Shaping a nanobody against a DUF721 domain-containing protein

The target was a DUF721 domain-containing protein from Burkholderiales, possibly a single domain of it: MGSPSPYAVPIDAALGSSEPLGRLAARLRESQARLDTVRPSLAPPLRELVRAGPLDDDGWALLVPHPAAAAKLRQQLPALVEALEAAGWPQRALRVRIVAGG

The starting nanobody was: QVQLQESGGGLVQAGGSLRLSCAASGRTDNINVMAWFRQTPGKEREFVAAITMADGYTLYADSVKGRLTISRGNAKNTVSLQMNVLKPDDTAVYYCAAVTVTPRSDYLYWGQGTQVTVSS

Modelled complex:
């Protein structure tokens, strides 16, 4: 039932594994998987506000829509680090970024 | 489910500038990245630039860095490509692309393309 549109293609089929866009997409997928891992540990108001952001060798960004959410998320970072470690994710420095949503 | 419409292509003299735009419609709420590719006849599509829609991180092919700039447009799910100091080698069909990321896989949607021709 959930077939992609006729103009959608799997990115691996459309691009080689070394393509810069394919590499970016893989990082974003890992970023989302990390967020899914920690979402149950977030306070309920944050669960729907936090979005997965950039992941690279230097760190992992978590995106929030405004300063109040950022302050609350920063208070919870130690718990998120524990959840990521318990799930076996490699260490990355957690960063909180405020990004105005659309 | 995602449709992409490019605009802004045309004929320009070498050294000139051109601004391409791309707007996404349909199911756009999960577009994670928008990008530009280009293609000349007989060659594979070449990555040009990408931008993450949530936070504006940009990525460029080495061949265009410094001359071409991708940015998010004023309208939601719109991107543009500012092309400066154009060279005949920049002549190509430019394709907008959108990436959606799902738990199972990442999908790439293509636009129809817009021709850019740089004359000597």
């Amino acid at each position: 039932m959930g077939s992609p549109s006729p103009y959608a293609v799997p990115i691996d089929a459309a691009l080689g594994s070394s393509e810069p866009l394919g590499r970016l997409a893989a990082r974003l997928r890992e970023s989302q998987a990390r967020l899914d891992t920690v979402r149950p540990s977030l306070a309920p108001p944050l669960r729907e506000l936090v979005r997965a952001g950039p992941l690279d060798d230097d760190g992992w960004a978590l995106l929030v829509p405004h300063p109040a959410a950022a302050a609350k998320l920063r208070q919870q970072l130690p718990a998120l680090v524990e959840a990521l470690e318990a799930a076996g994710w490699p260490q990355r420095a957690l960063r909180v970024r405020i990004v105005a949503g659309g | 489910q995602v449709q992409l419409q490019e605009s802004g292509g045309g004929l320009v003299q070498a050294g000139g500038s051109l601004r391409l735009s791309c707007a996404a419609s349909g199911r756009t709420d999960n577009i994670n990245v928008m990008a530009w590719f280009r293609q000349t006849p007989g060659k594979e599509r070449e990555f040009v630039a990408a931008i993450t829609m949530a936070d504006g991180y940009t990525l460029y092919a080495d061949s265009v860095k410094g001359r071409l700039t991708i940015s998010r447009g004023n309208a939601k799910n719109t991107v543009s490509l500012q092309m400066n100091v154009l060279k005949p080698d920049d002549t190509a069909v430019y394709y907008c692309a959108a990436v959606t990321v799902t738990p199972r896989s990442d999908y790439l949607y293509w636009g129809q393309g817009t021709q850019v021709t740089v004359s000597s």

At the site, the target's helices presented Ile11, Leu15, Pro20, Leu21, Leu24, Ala25, Leu28 and Arg29. Its strands supplied Arg51, Gly53, Pro54, Leu63 and Arg97, and a loop ran through Tyr7 to Pro10. I number each chain sequentially, without an antibody scheme. Every mutation was made in the nanobody's current lead, and the contact partners I name are the target's. All structures and binding outcomes here were computed, not measured.

We begin in CDR3 with Leu108→Trp. The leucine packed against target Leu15 and shared a backbone hydrogen bond with Val9. Introduce tryptophan and what you got was a decline in predicted binding. No reliable pose emerged, perhaps because the double ring was too bulky.

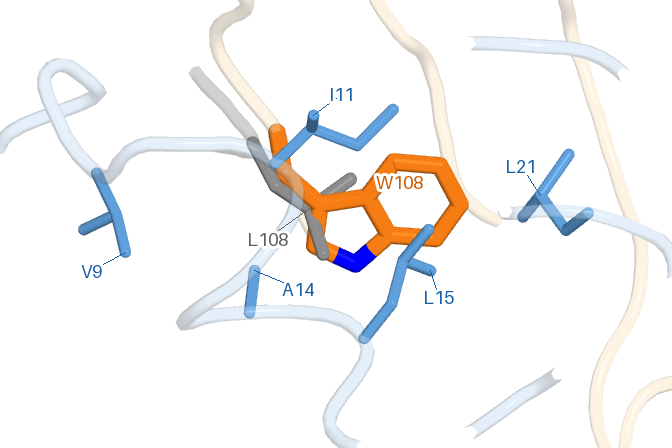
Leu108→Trp near target Val9 and Leu15, with the old side chain gray, the new one orange and the target blue. In every panel, a dashed line is a polar contact in that particular model; only those that persist from model to model count as bonds in the text.

Next came Val33→Ala, Ala54→Glu, Asp55→Ser and Thr102→Val. Val33 lay against target Leu21 and Leu24, Asp55 met Pro54 and paired with Arg97, and the other two only grazed the target. The model suggested that recognition was essentially unaffected. Ala33 made little contact and the Arg97 salt bridge disappeared, but Glu54 formed one with target Arg51, possibly compensating.

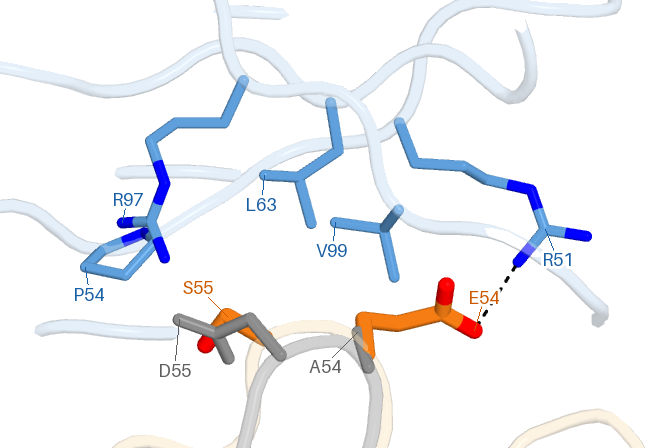
Asp55→Ser and Ala54→Glu near target Arg51, Pro54 and Arg97.

Tyr57→Pro replaced a CDR2 ring resting on target Leu24. My read of the prediction: probably no real difference in affinity. Proline still touched Leu24, so the aromatic ring seemed dispensable.

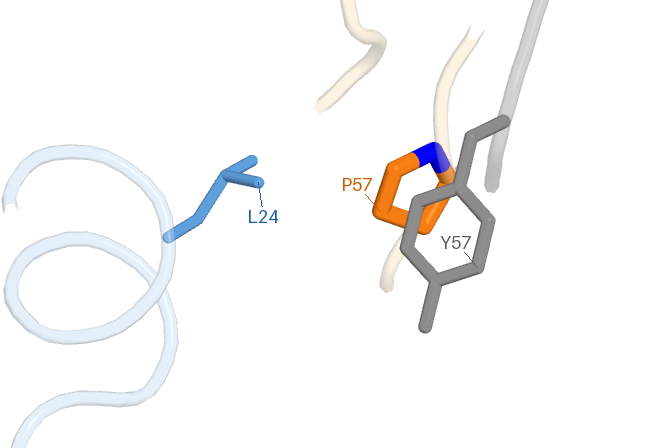
Tyr57→Pro beside target Leu24.

The next trial combined Leu59→Asn, Pro103→Ile, Tyr107→Arg and Tyr109→Gln. Leu59 contacted target Pro20, Pro103 brushed Arg29, and both tyrosines lay on Ala8, with Tyr107 also reaching Pro10. Carrying these, the modelled complex appeared as stable as the current lead. Arg107 and Gln109 hydrogen-bonded to the target loop's backbone, perhaps offsetting the looser contact at Pro20.

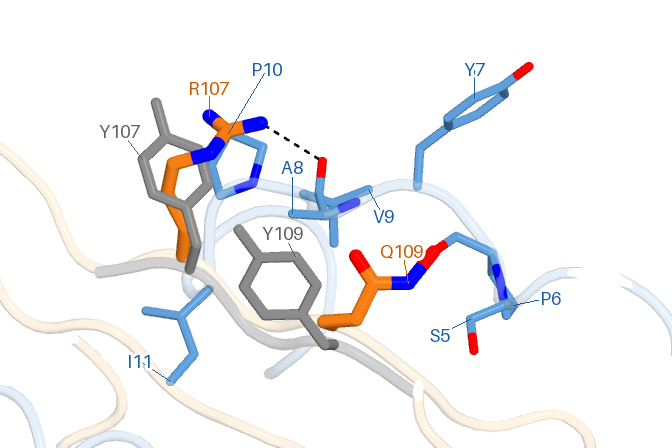
Tyr107→Arg and Tyr109→Gln along target Pro6 to Pro10.

Val33→Phe enlarged the CDR1 side chain facing target Leu21 and Leu24. What you got was weaker predicted binding. Phenylalanine also reached Ala25 and Leu28, but the nanobody's Val99 lost Leu21 and its Val101 lost Arg29. The ring may have crowded its neighbours.

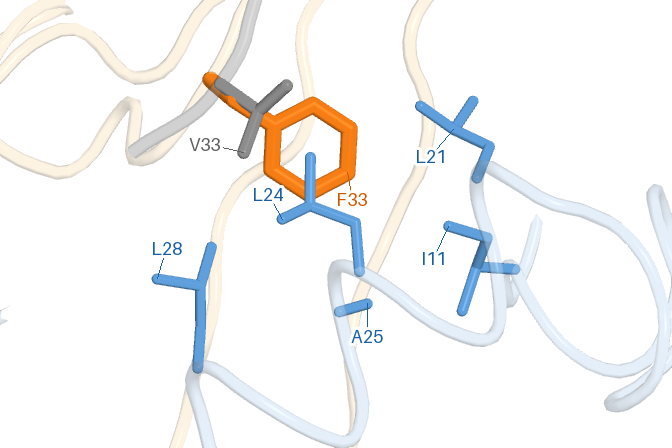
Val33→Phe among target Leu21, Leu24, Ala25 and Leu28.

Tyr107→Asp swapped the ring on target Ala8 and Pro10 for a short acid. The model suggested little effect on recognition. Aspartate only skimmed the loop, implying that the ring's packing contributed little.

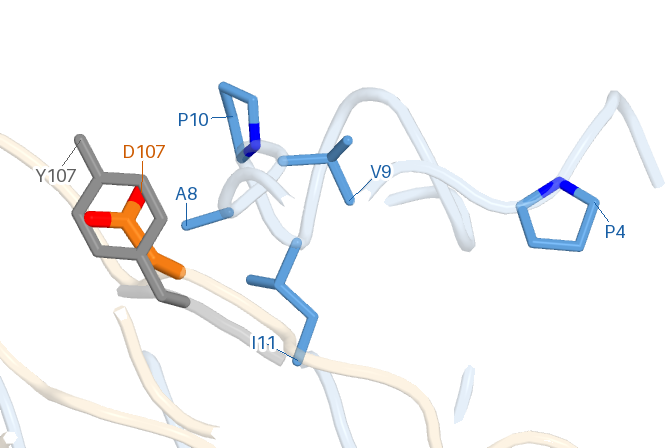
Tyr107→Asp near target Ala8 to Ile11.

Val33→Arg put a charge where valine met target Leu21 and Leu24. My read of the prediction: probably a large loss in affinity. The model could not settle on a pose, and burying a long, charged side chain among leucines is a plausible cause.

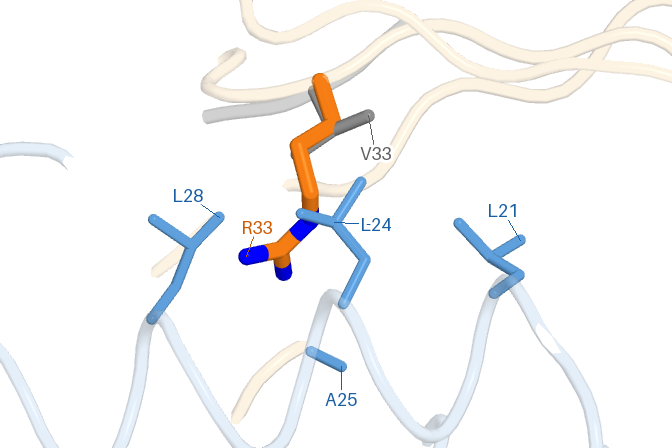
Val33→Arg facing target Leu21, Leu24 and Leu28.

Val33→Ile added one carbon against the same two leucines. Carrying it, the modelled complex appeared more stable, and this became the current lead. Isoleucine extended to target Ala25 and Leu28, as phenylalanine had, but the neighbouring contacts survived. The space apparently suited a medium-sized aliphatic group.

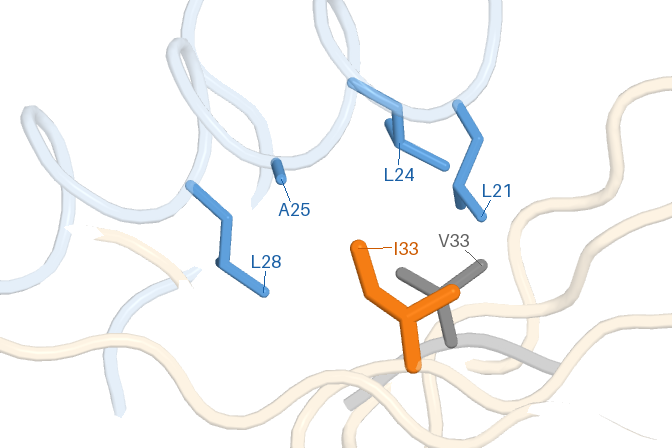
Val33→Ile among target Leu21, Leu24, Ala25 and Leu28.

Then came Asp55→Thr, Ser105→Gly, Asp106→Ser and Leu108→Ile. The aspartates paired with target Arg97 and Arg29 respectively, Ser105 grazed Arg29, and Leu108 touched Leu15. Introduce all four and you got no real shift in predicted binding. Both salt bridges went, while the backbone hydrogen bonds from positions 106 and 108 to target Ile11 and Val9 remained. Those may have mattered more than the charges.

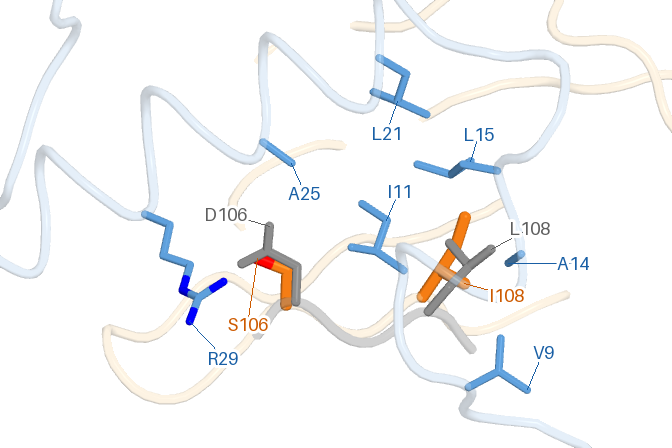
Asp106→Ser and Leu108→Ile near target Val9, Ile11, Leu15 and Arg29.

Another trial joined Asp55→Gln, Ser105→Thr, Tyr107→Gly and Tyr109→Phe. Asp55 held target Pro54, Leu63 and Arg97, Ser105 skimmed Arg29, and the tyrosines covered Tyr7, Ala8 and Pro10. The model suggested that this set severely hindered recognition. Gln55 gave up Leu63 and Arg97, and framework Phe37 and Phe47 lost target Leu15 and Leu21 respectively. Glycine may have loosened CDR3, but no single mutation could be blamed.

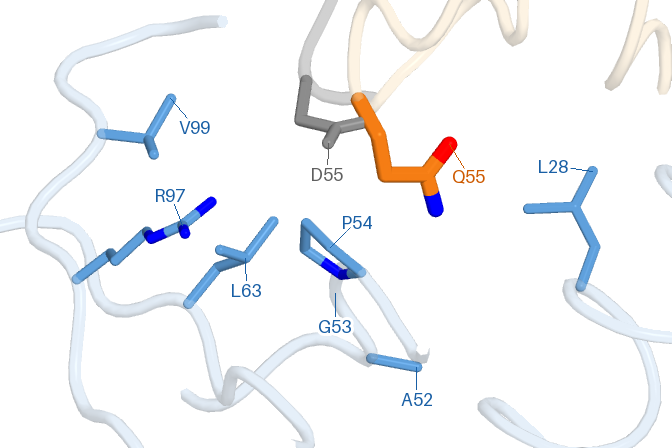
Asp55→Gln near target Gly53, Pro54, Leu63 and Arg97.

Asp55→Phe put a ring in place of that acid, which lay on target Pro54 and Leu63 and paired with Arg97. My read of the prediction: probably a gain in affinity, so it was carried forward. Phenylalanine spanned Leu28, Gly53, Pro54 and Leu63, and its backbone hydrogen-bonded to Arg97. Covering this nonpolar patch between helix and strands likely outweighed an exposed salt bridge.

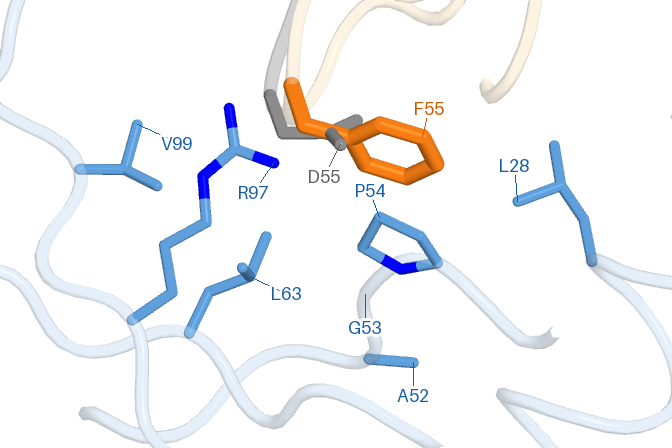
Asp55→Phe near target Leu28, Gly53, Pro54, Leu63 and Arg97.

Next were Ala54→Ser, Phe55→Pro, Tyr57→Arg and Asp106→Glu. Ala54 grazed target Leu63, Phe55 covered its patch, Tyr57 touched Leu24, and Asp106 paired with Arg29. Carrying these, the modelled complex appeared far less stable than the current lead. Glu106 kept its salt bridge and Arg57 made one with target Asp56, but Pro55 retained only Pro54 and Arg57 left Leu24. Lost nonpolar packing in CDR2 was a plausible, though unisolated, cause.

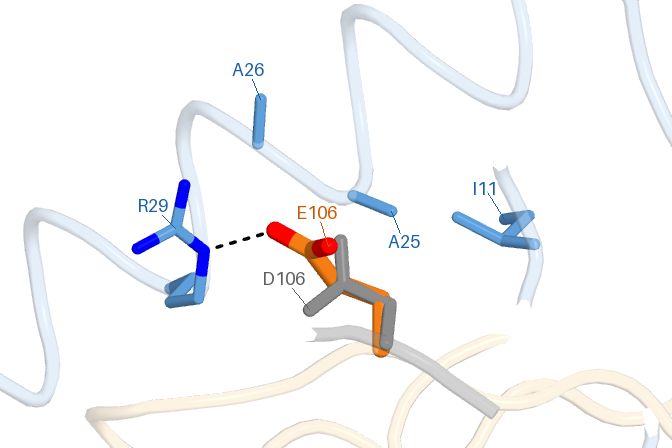
Asp106→Glu near target Ile11, Ala25 and Arg29.

Ala54→Leu, Phe55→Thr, Asp106→Ser and Leu108→Ile followed. The first three old residues sat as just described, and Leu108 now leaned on target Ala14. What you got was about the same predicted binding. Thr55 lost Leu28 but kept Pro54 and Leu63, while Leu54 settled against target Arg51 and Leu63, perhaps making up for the missing ring.

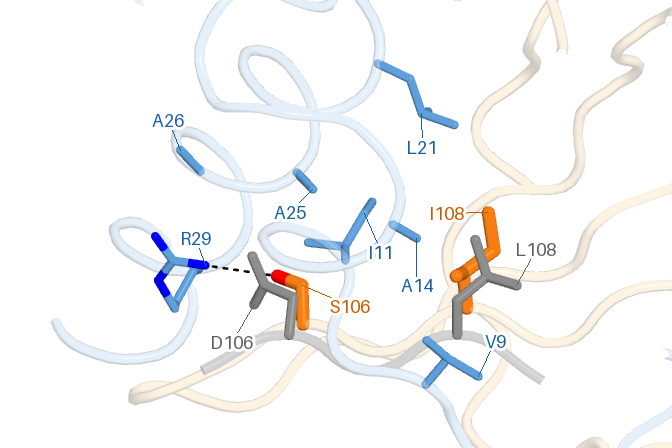
Asp106→Ser and Leu108→Ile near target Val9, Ile11, Ala14 and Arg29.

Tyr109→Ile changed a CDR3 residue lying on target Ala8. The model suggested that recognition was unaffected. Isoleucine kept that contact, which apparently needed no ring.

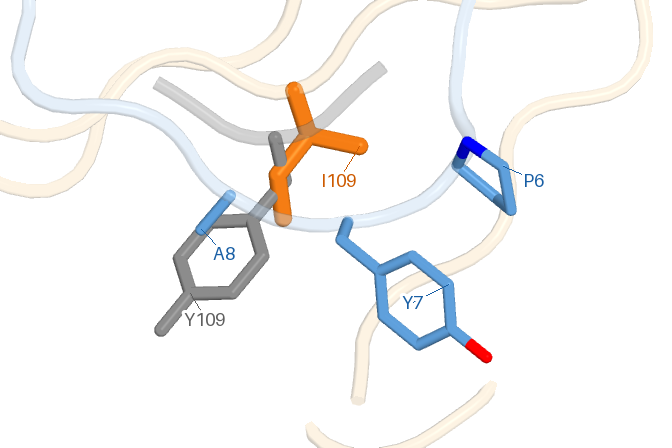
Tyr109→Ile beside target Tyr7 and Ala8.

Then came Leu59→Ile, Thr102→Leu, Pro103→Lys and Asp106→Ser. Leu59 rested on target Pro20, Thr102 and Pro103 brushed Arg29, and Asp106 paired with it. My read of the prediction: probably a gain in affinity, and all four joined the current lead. Ile59 added target Leu24, Ser106 hydrogen-bonded to Arg29, and the nanobody's Ala35, Phe47 and Val99 regained contacts with Pro20 or Leu21. Closer seating on the helix may explain it, though the credit was shared.

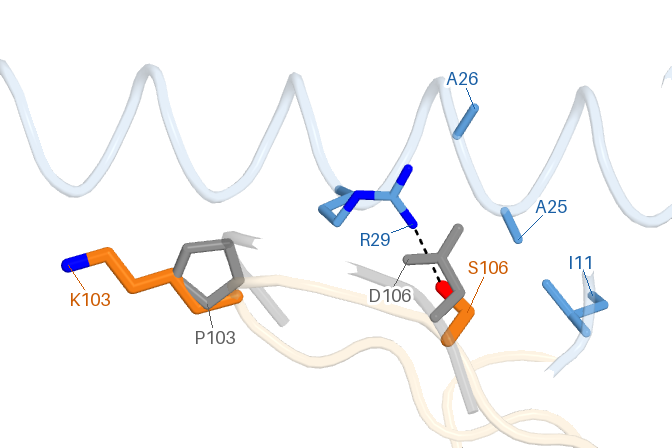
Asp106→Ser and Pro103→Lys near target Ile11, Ala25 and Arg29.

The next trial brought Thr52→Val, Ala54→Leu, Tyr57→Ala and Ser105→Gly. Thr52 touched target Leu24 and Leu28, Tyr57 touched Leu24, and the other two made only glancing contact. Carrying these, the modelled complex appeared more stable, and it became the current lead. Val52 met the same leucines without a hydroxyl, Leu54 reached target Arg51 and Leu63, and Ala57 made no lasting contact. I suspect better nonpolar packing, but cannot separate the four contributions.

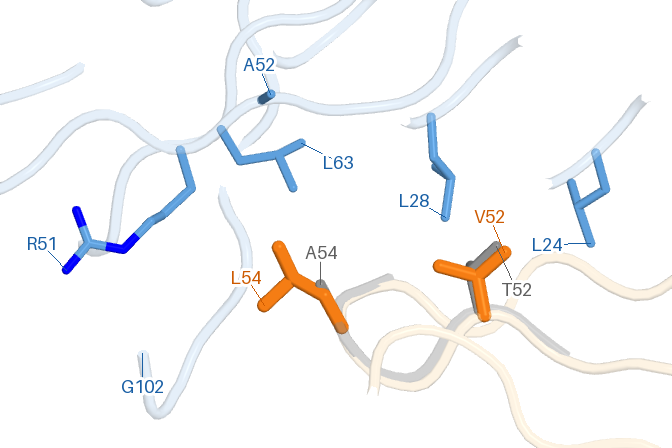
Ala54→Leu and Thr52→Val near target Leu24, Leu28, Arg51 and Leu63.

Val99→Tyr enlarged a CDR3 side chain set against target Ile11 and Leu21. Introduce it and you got a steep decline in predicted binding. Tyrosine kept Ile11 but traded Leu21 for Ala25, and the nanobody's Leu108 lost target Leu15. The ring was probably too large for this space.

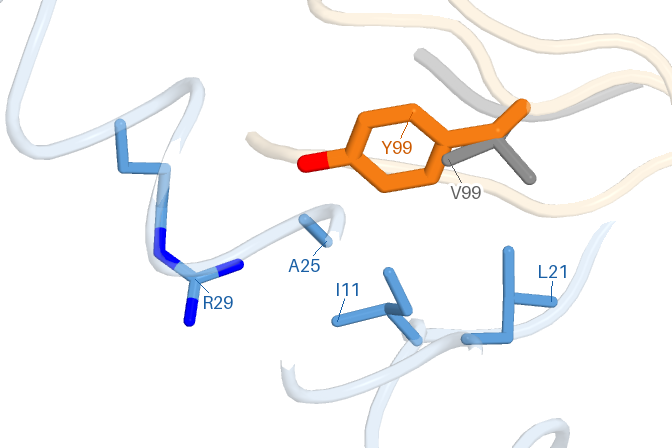
Val99→Tyr near target Ile11, Leu21 and Ala25.

The best design overall, predicted to bind far better than the start, carried Ile33, Val52, Leu54, Phe55, Ala57, Ile59, Leu102, Lys103, Gly105 and Ser106: QVQLQESGGGLVQAGGSLRLSCAASGRTDNINIMAWFRQTPGKEREFVAAIVMLFGATIYADSVKGRLTISRGNAKNTVSLQMNVLKPDDTAVYYCAAVTVLKRGSYLYWGQGTQVTVSS

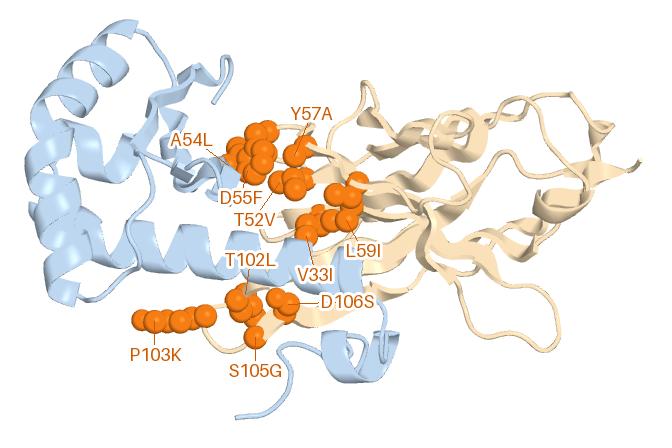
The final complex, with the target pale blue, the nanobody pale orange and the side chains that differ from the start as orange spheres.

So what did this target want? The predictions favored close nonpolar packing on its helical face, from Ile11 to Leu28. That meant isoleucine at nanobody position 33 and valine at 99, with Val52, Ile59 and the framework's Phe37 and Phe47 alongside. They favored phenylalanine at 55, reaching target Leu28, Pro54 and Leu63, and the best design paired it with leucine at 54. It also kept the backbone hydrogen bonds from positions 106 and 108 to target Ile11 and Val9.

Positions 57, 107 and 109 each tolerated a single substitution, and neither starting salt bridge seemed essential. The predictions argued against charge at 33 and against the aromatic rings tried at 33, 99 and 108. With less certainty, because they came in groups, they also cautioned against proline at 55 and glycine at 107.